Side-chain substitutions in a minibinder against human NEURL4

The surface that the binder covers on human Neuralized-like protein 4 (NEURL4) is built from β-strands and their adjoining loops, with hydrophobic side chains lying among polar and charged ones. The binder is a helical protein of 93 residues. All structures here are modelled, so every effect on binding should be read as a prediction rather than a measurement.

The target sequence is TLEFLENHGKNILLSNGNRTATRVASYNQGIVVINQPLVPQLLVQVRIDFLNRQWTSSLVLGVITCAPERLNFPASACALKRAAWLLRGRGVFHNGLKICEKFGPNLDTCPEGTILGLRLDSSGGLHLHVNGVDQGVAVPDVPQPCHALVDLYGQCEQVTIVNP

The starting binder sequence is SDAFHLFFEAHKIIERGGDPEEALKKAKEAFELFIKEGNLDFAAYTAIMIVELLKKLGKDPEEIKKWIEIAIELAEKAGNKWIVELARKLEKE

Co-folded model of the target and the binder:
């Protein structure tokens, strides 16, 4: 069963059998990681449950390729300097460097209820899904094993893992 | 949910240094809704928030003790060791 890993950002409280992550303070320290690595044919989906539109930026979505159980998380995912491929706004970032200016929809404008998905294809390509619609390959060759990551940053106060 | 809406409102009041009586009212409302929904993790966490607010307001120590016991009981029922530890620290203060 997909759950958020017990090792997470300092401002996160897990609930609902560790399938719901809530940022209970501030605007950062909200990194969570899915407990199982991505494999072909596995679609990891989260629903945006609560937003606070007073912030300008919203959640970050992506993968990490290092072991997540003992990782010390920074205040935000964009400060991860290795083993990270991230989707932020419309951009794609690798280890804190923007590698694509415009991919898919703008995550900063996704409303409550949006279901965001990540999966690997058979070639190691990382796909973003939005409300069930494949947006294509964001990252063409992600090293495996990798784990899905969500940073409940800024606007994003709660997400829940949902079944495809 | 309405419970989480009230919870976030109470927390924002606390963070901005607002009126703790207002925060307490919202926190108690959130607590009741979390209980009704069966969300024991957040019922327990909200009880901890209530304890901190009662202490800040200088309320009756017996009322504070009651809420600490509620937080521990709910956290144990939810199996949430982290919240149990938070509540036990408050008990020692």
């Amino acid at each position: 069963t997909l759950e958020f890993l017990e090792n997470h950002g300092k401002n996160i409280l897990l609930s609902n059998g560790n399938r719901t992550a809530t940022r209970v303070a501030s605007y950062n320290q909200g990194i969570v990681v899915i407990n199982q690595p991505l494999v072909p044919q596995l679609l990891v989906q989260v629903r945006i449950d609560f937003l606070n539109r007073q912030w300008t930026s919203s959640l970050v979505l992506g993968v990490i390729t290092c072991a997540p159980e003992r990782l010390n998380f920074p205040a935000s995912a964009c400060a991860l300097k290795r083993a990270a491929w991230l989707l932020r706004g419309r951009g794609v970032f690798h280890n804190g460097l923007k590698i694509c200016e415009k991919f898919g929809p703008n995550l900063d404008t996704c409303p409550e209820g949006t279901i965001l998905g990540l999966r690997l294809d058979s070639s190691g390509g990382l796909h973003l899904h939005v409300n069930g619609v494949d947006q294509g390959v964001a990252v063409p060759d992600v090293p495996q094993p990798c784990h899905a990551l969500v940073d409940l940053y800024g606007q994003c106060e709660q997400v829940t893992i949902v079944n495809p | 949910s309405d419970a989480f809406h009230l919870f976030f409102e109470a927390h924002k009041i606390i963070e901005r240094g607002g009126d703790p009586e207002e925060a307490l009212k919202k926190a108690k409302e959130a607590f009741e809704l979390f209980i009704k929904e069966g969300n024991l993790d957040f019922a327990a966490y909200t009880a901890i928030m209530i304890v901190e607010l009662l202490k800040k307001l200088g309320k009756d120590p017996e009322e504070i003790k009651k809420w600490i016991e509620i937080a521990i009981e709910l956290a144990e029922k939810a199996g949430n060791k982290w919240i149990v530890e938070l509540a036990r620290k408050l008990e020692k203060e």

Each variant is made from, and compared with, the best design so far, called the reference.

The first variant is E15W/D41F. Binder Glu15, on helix 1, hydrogen-bonds to the backbone of target Ser26, while Asp41, on helix 3, rests against target Ser15. This variant probably binds far less strongly, according to the prediction. It has no reliable placement on the target and is set aside. Bulky aromatic rings may suit these polar contacts poorly, though neither substitution is tested alone.

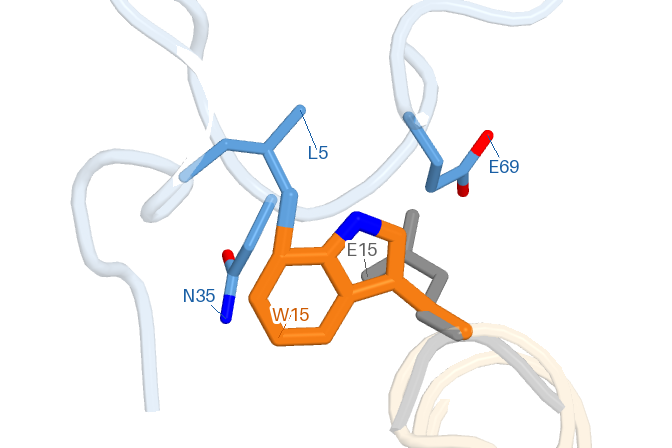
E15W near target Leu5, Asn35 and Glu69, with the old binder laid onto the new pose, the old side chain gray, the new one orange and target residues blue. The close-ups each come from a single predicted structure, whose polar contacts are dashed; a bond that most other predictions lack is treated as absent in the text.

D41M/W82L replaces the same aspartate together with Trp82, which contacts target Leu13 from helix 5. The predicted outcome is a much looser complex than the reference. No dependable pose emerges, so the contacts cannot show whether the lost charge or the lost ring matters more.

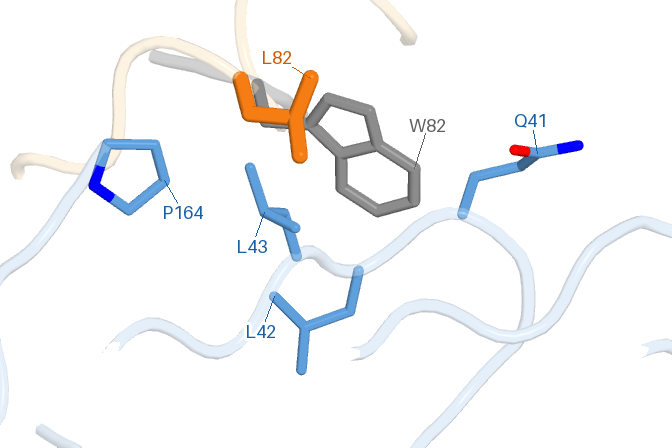
W82L with target Gln41, Leu42, Leu43 and Pro164, the old binder superposed on the new pose.

F4R/F42Y alters two phenylalanines: Phe4 on helix 1 lies against target Phe50 and Gln158, and Phe42 on helix 3 against target Leu13, Ser15, Thr22 and Val24. Next to the reference, this variant is expected to bind far worse. Its position on the target is uncertain. Both substitutions bring polar groups into largely hydrophobic contacts, where shedding water may be costly.

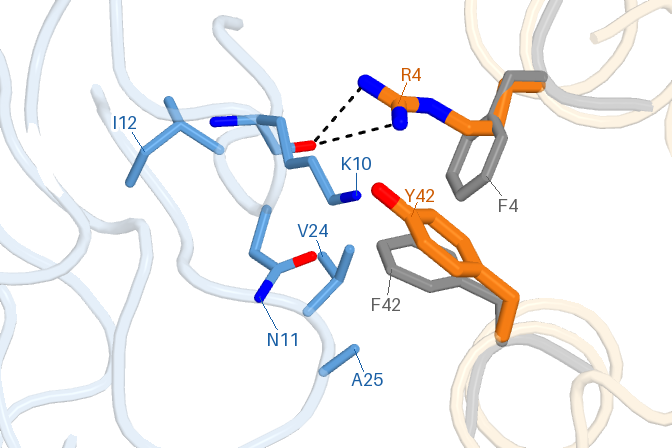
F4R and F42Y with target Lys10, Asn11, Ile12, Val24 and Ala25, the old binder superposed on the new pose.

In H5Y/D41E, the residues replaced are His5, which grazes target Phe50 from helix 1, and Asp41, beside target Ser15. The model suggests that this variant binds more strongly. Tyr5 makes no lasting contact, whereas Glu41 stays against Ser15 and hydrogen-bonds to the backbone of target Asn16. Binder Asn80 also gains a hydrogen bond to the backbone of target Leu14, while Trp82 leaves target Leu13. The longer reach of glutamate is a plausible explanation, but its effect is not isolated. Both substitutions enter the reference.

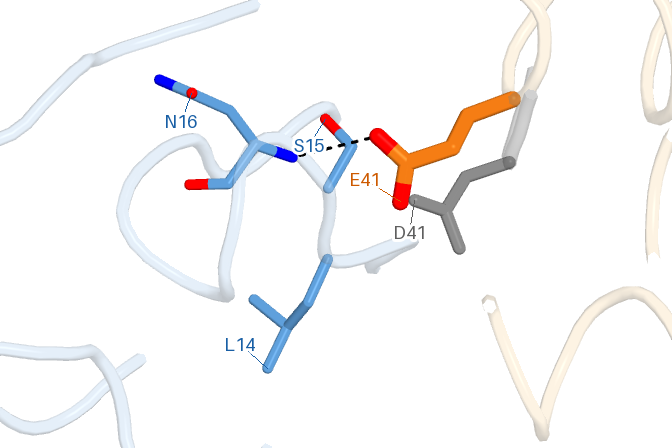
D41E with target Leu14, Ser15 and Asn16.

F8M changes a helix 1 residue whose ring, in the starting model, meets target Thr22, Phe50 and Glu157. The computed binding is far weaker than that of the reference, and no pose can be trusted. Methionine is hydrophobic but flexible, and probably cannot reproduce the broad, flat contact of the ring.

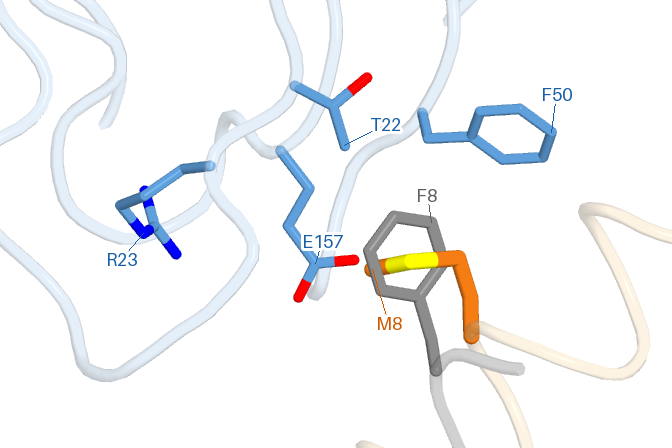
F8M with target Thr22, Arg23, Phe50 and Glu157.

F8L puts a branched aliphatic side chain in place of the same ring. Compared with the reference, it is predicted to bind much worse, again without a settled pose. Together, the two single substitutions suggest that hydrophobicity alone is insufficient at position 8.

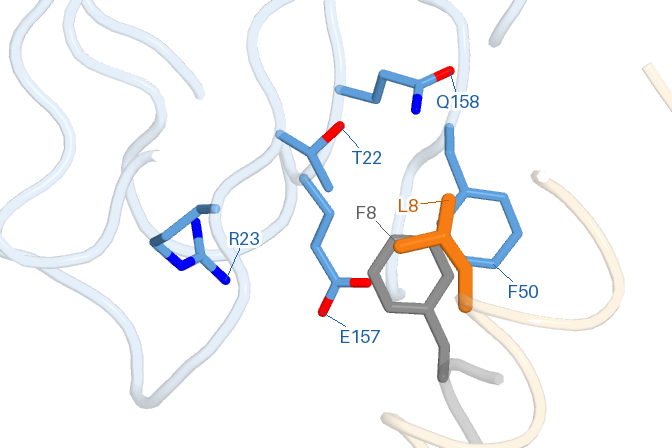
F8L with target Thr22, Arg23, Phe50, Glu157 and Gln158.

F4L/Y5H shrinks Phe4, which leans on target Phe50, and restores histidine in place of Tyr5, which has no steady partner. The variant is expected to bind far less strongly. The model cannot place it reliably. Loss of aromatic packing may contribute, although the reversion at position 5 could also matter.

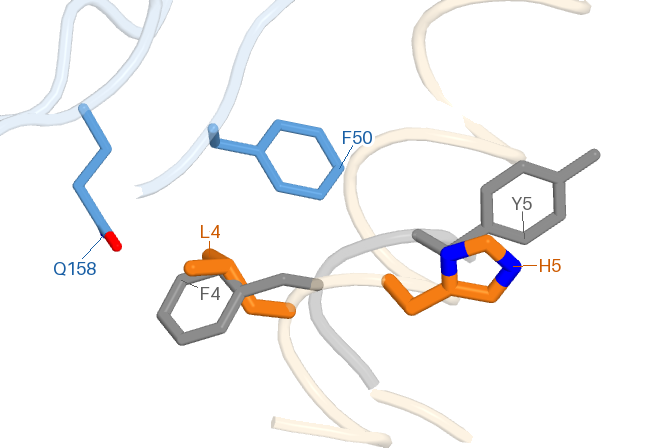
F4L and Y5H with target Phe50 and Gln158.

S1F/E41S replaces the N-terminal Ser1, which only brushes target Phe50, and Glu41, which contacts target Ser15 and the Asn16 backbone. The prediction is a far looser complex than the reference, with no well-defined arrangement. Serine is probably too short to reach Asn16, but the added ring may carry its own cost.

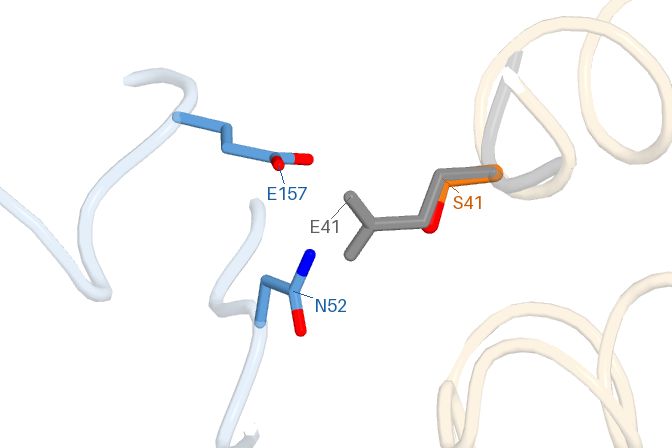
E41S with target Asn52 and Glu157, the old binder superposed on the new pose.

S1I changes only that terminal loop residue at the edge of target Phe50. Next to the reference, it is computed to bind far worse. Ile1 makes equally little contact. Elsewhere, binder Trp82 regains target Leu13, His11 loses its packing against target Val24 and Ala25, and Glu15 loses its hydrogen bond to target Ser26. These shifts do not readily explain so large a decline.

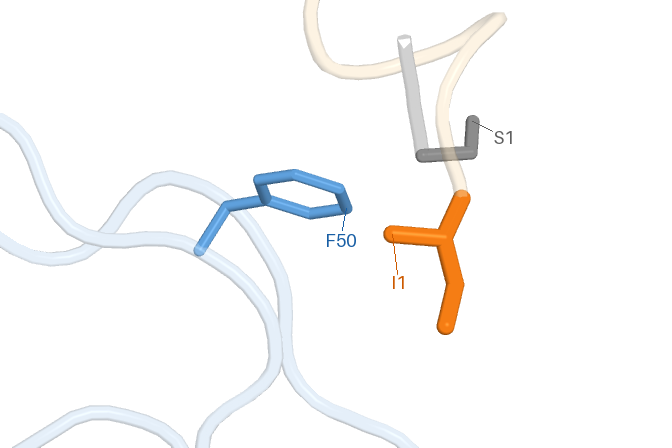
S1I with target Phe50.

K12R/I83L exchanges Lys12 on helix 1, in marginal contact with target Asn52 and Glu157, and Ile83 on helix 5, which sits against target Leu13. This variant is predicted to bind more strongly. Arg12 forms a salt bridge with Glu157, lies against Asn52 and hydrogen-bonds to the backbone of target Leu51, while Leu83 keeps the Leu13 contact. The His11 and Glu15 contacts lost with S1I disappear here too, so they seem dispensable. Arginine's ability to engage several partners may explain the gain, though Leu83 could contribute. Both substitutions are carried forward.

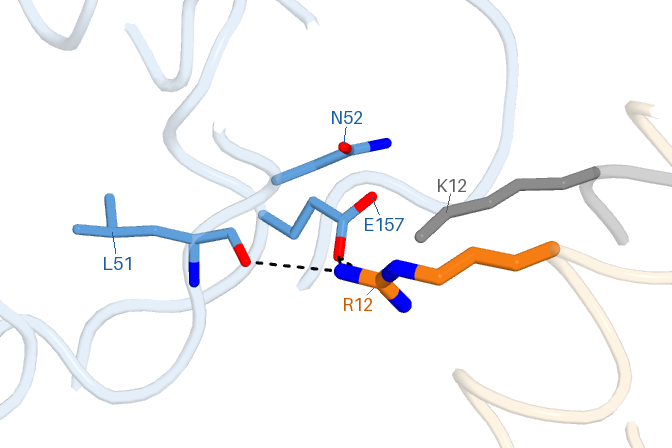
K12R with target Leu51, Asn52 and Glu157.

F4L/Y45V removes two rings, that of Phe4 against target Phe50 and that of Tyr45, on helix 3, against target Leu13 and Val24. The modelled outcome is looser binding than the reference. Both smaller residues keep these partners, but binder Phe42 loses target Ser15 and Val24. New contacts from binder Phe7 and His11 to the target loop spanning Val24 to Ser26 apparently do not compensate. The smaller side chains may fill the interface less well and let the binder shift.

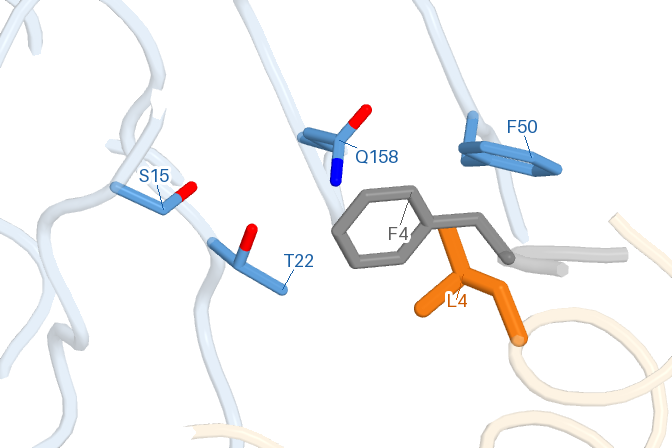
F4L with target Ser15, Thr22, Phe50 and Gln158.

H11R/Y45F replaces His11 on helix 1, which hydrogen-bonds to the backbone of target Val24, and removes the hydroxyl from Tyr45, beside target Leu13 and Val24. Relative to the reference, this variant is predicted to bind far better. Arg11 hydrogen-bonds to the backbones of target Arg23 and Ser26, runs along Val24 and Ala25, and forms a salt bridge with Glu157. Phe45 keeps the tyrosine's partners, and Arg12 loses its bond to target Leu51. The new polar network plausibly outweighs the nearby positive charge of Arg23, and a less polar ring may also help. The pair joins the reference.

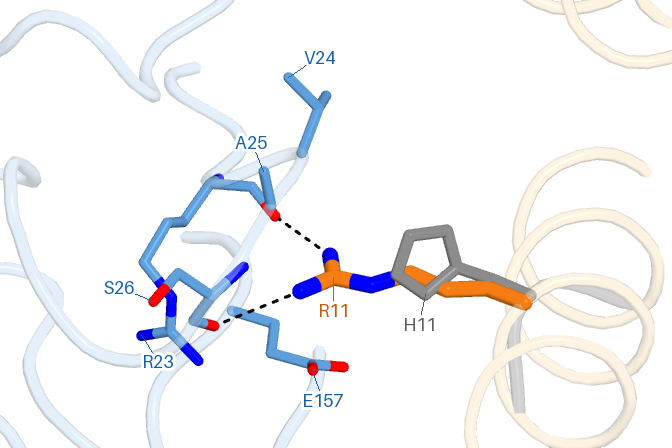
H11R with target Arg23, Val24, Ala25, Ser26 and Glu157.

R11W/F42I substitutes the arginine at the centre of that network and Phe42, which covers target Leu13, Ser15, Thr22 and Val24. The variant is expected to bind far less strongly, and it has no credible pose. Tryptophan cannot form the salt bridge and isoleucine offers less surface than phenylalanine, so either could be responsible.

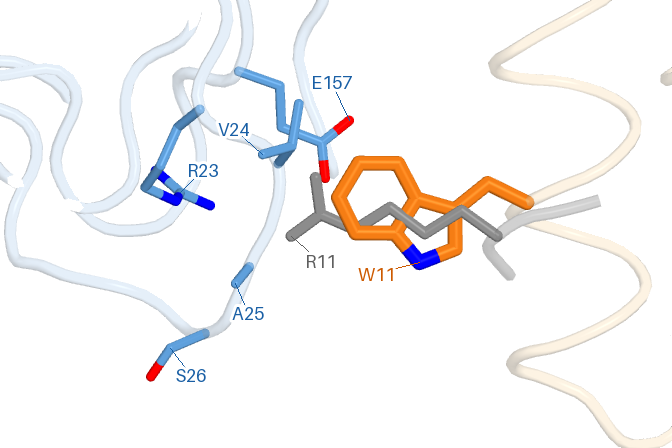
R11W with target Arg23, Val24, Ala25, Ser26 and Glu157.

F8R puts a positive charge in place of Phe8, which now touches target Phe50 and Glu157. The predicted complex is looser than the reference. Arg8 stays against Phe50, hydrogen-bonds to the backbone of target Leu51 and pairs with Glu157, while binder Tyr5 also reaches Phe50. However, Arg11 loses its own salt bridge to Glu157, Arg12 leaves target Asn52, and Phe4 leaves target Gln158. A third arginine seems to compete for a carboxylate that is already engaged, and it is not retained.

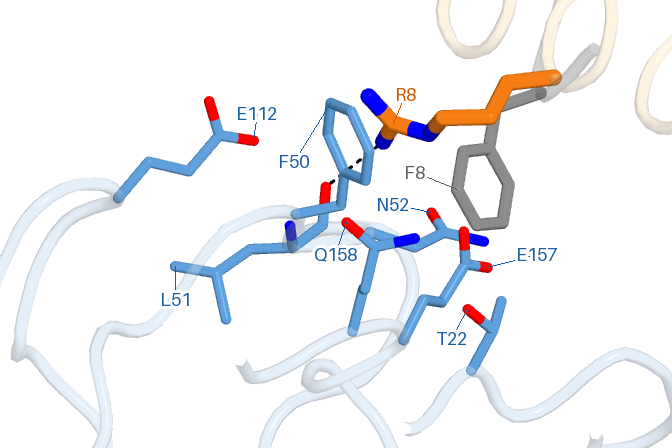
F8R with target Thr22, Phe50, Leu51, Asn52, Glu112, Glu157 and Gln158.

The best design overall is therefore H5Y/H11R/K12R/D41E/Y45F/I83L. It has a confidently modelled interface and is predicted to bind far better than the starting binder.

Its sequence is SDAFYLFFEARRIIERGGDPEEALKKAKEAFELFIKEGNLEFAAFTAIMIVELLKKLGKDPEEIKKWIEIAIELAEKAGNKWLVELARKLEKE

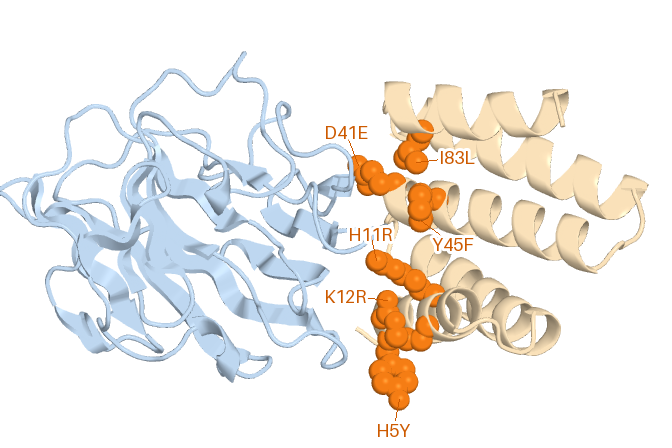
The whole final complex, with the target pale blue, the binder pale orange and the side chains that differ from the start as orange spheres.

On this surface, the predictions favor aromatic packing at two sites. Binder Phe4 and Phe8 meet target Phe50, while Phe42 and Phe45 cover target Leu13 and Val24, with binder Trp82 and Leu83 also closing around Leu13. The case for a ring is clearest at position 8, where the substitutions were made singly. The predictions also favor long charged side chains: arginines at binder positions 11 and 12 that share target Glu157, the former also bonding to the target backbone, and glutamate at position 41 beside target Leu13 and Ser15. These preferences are less certain individually, because each arose in a pair. The changes to avoid, as modelled, are exchanging the interface rings for aliphatic or more polar residues, putting uncharged side chains at position 41, adding hydrophobic bulk at the N-terminus, and crowding Glu157 with another positive charge.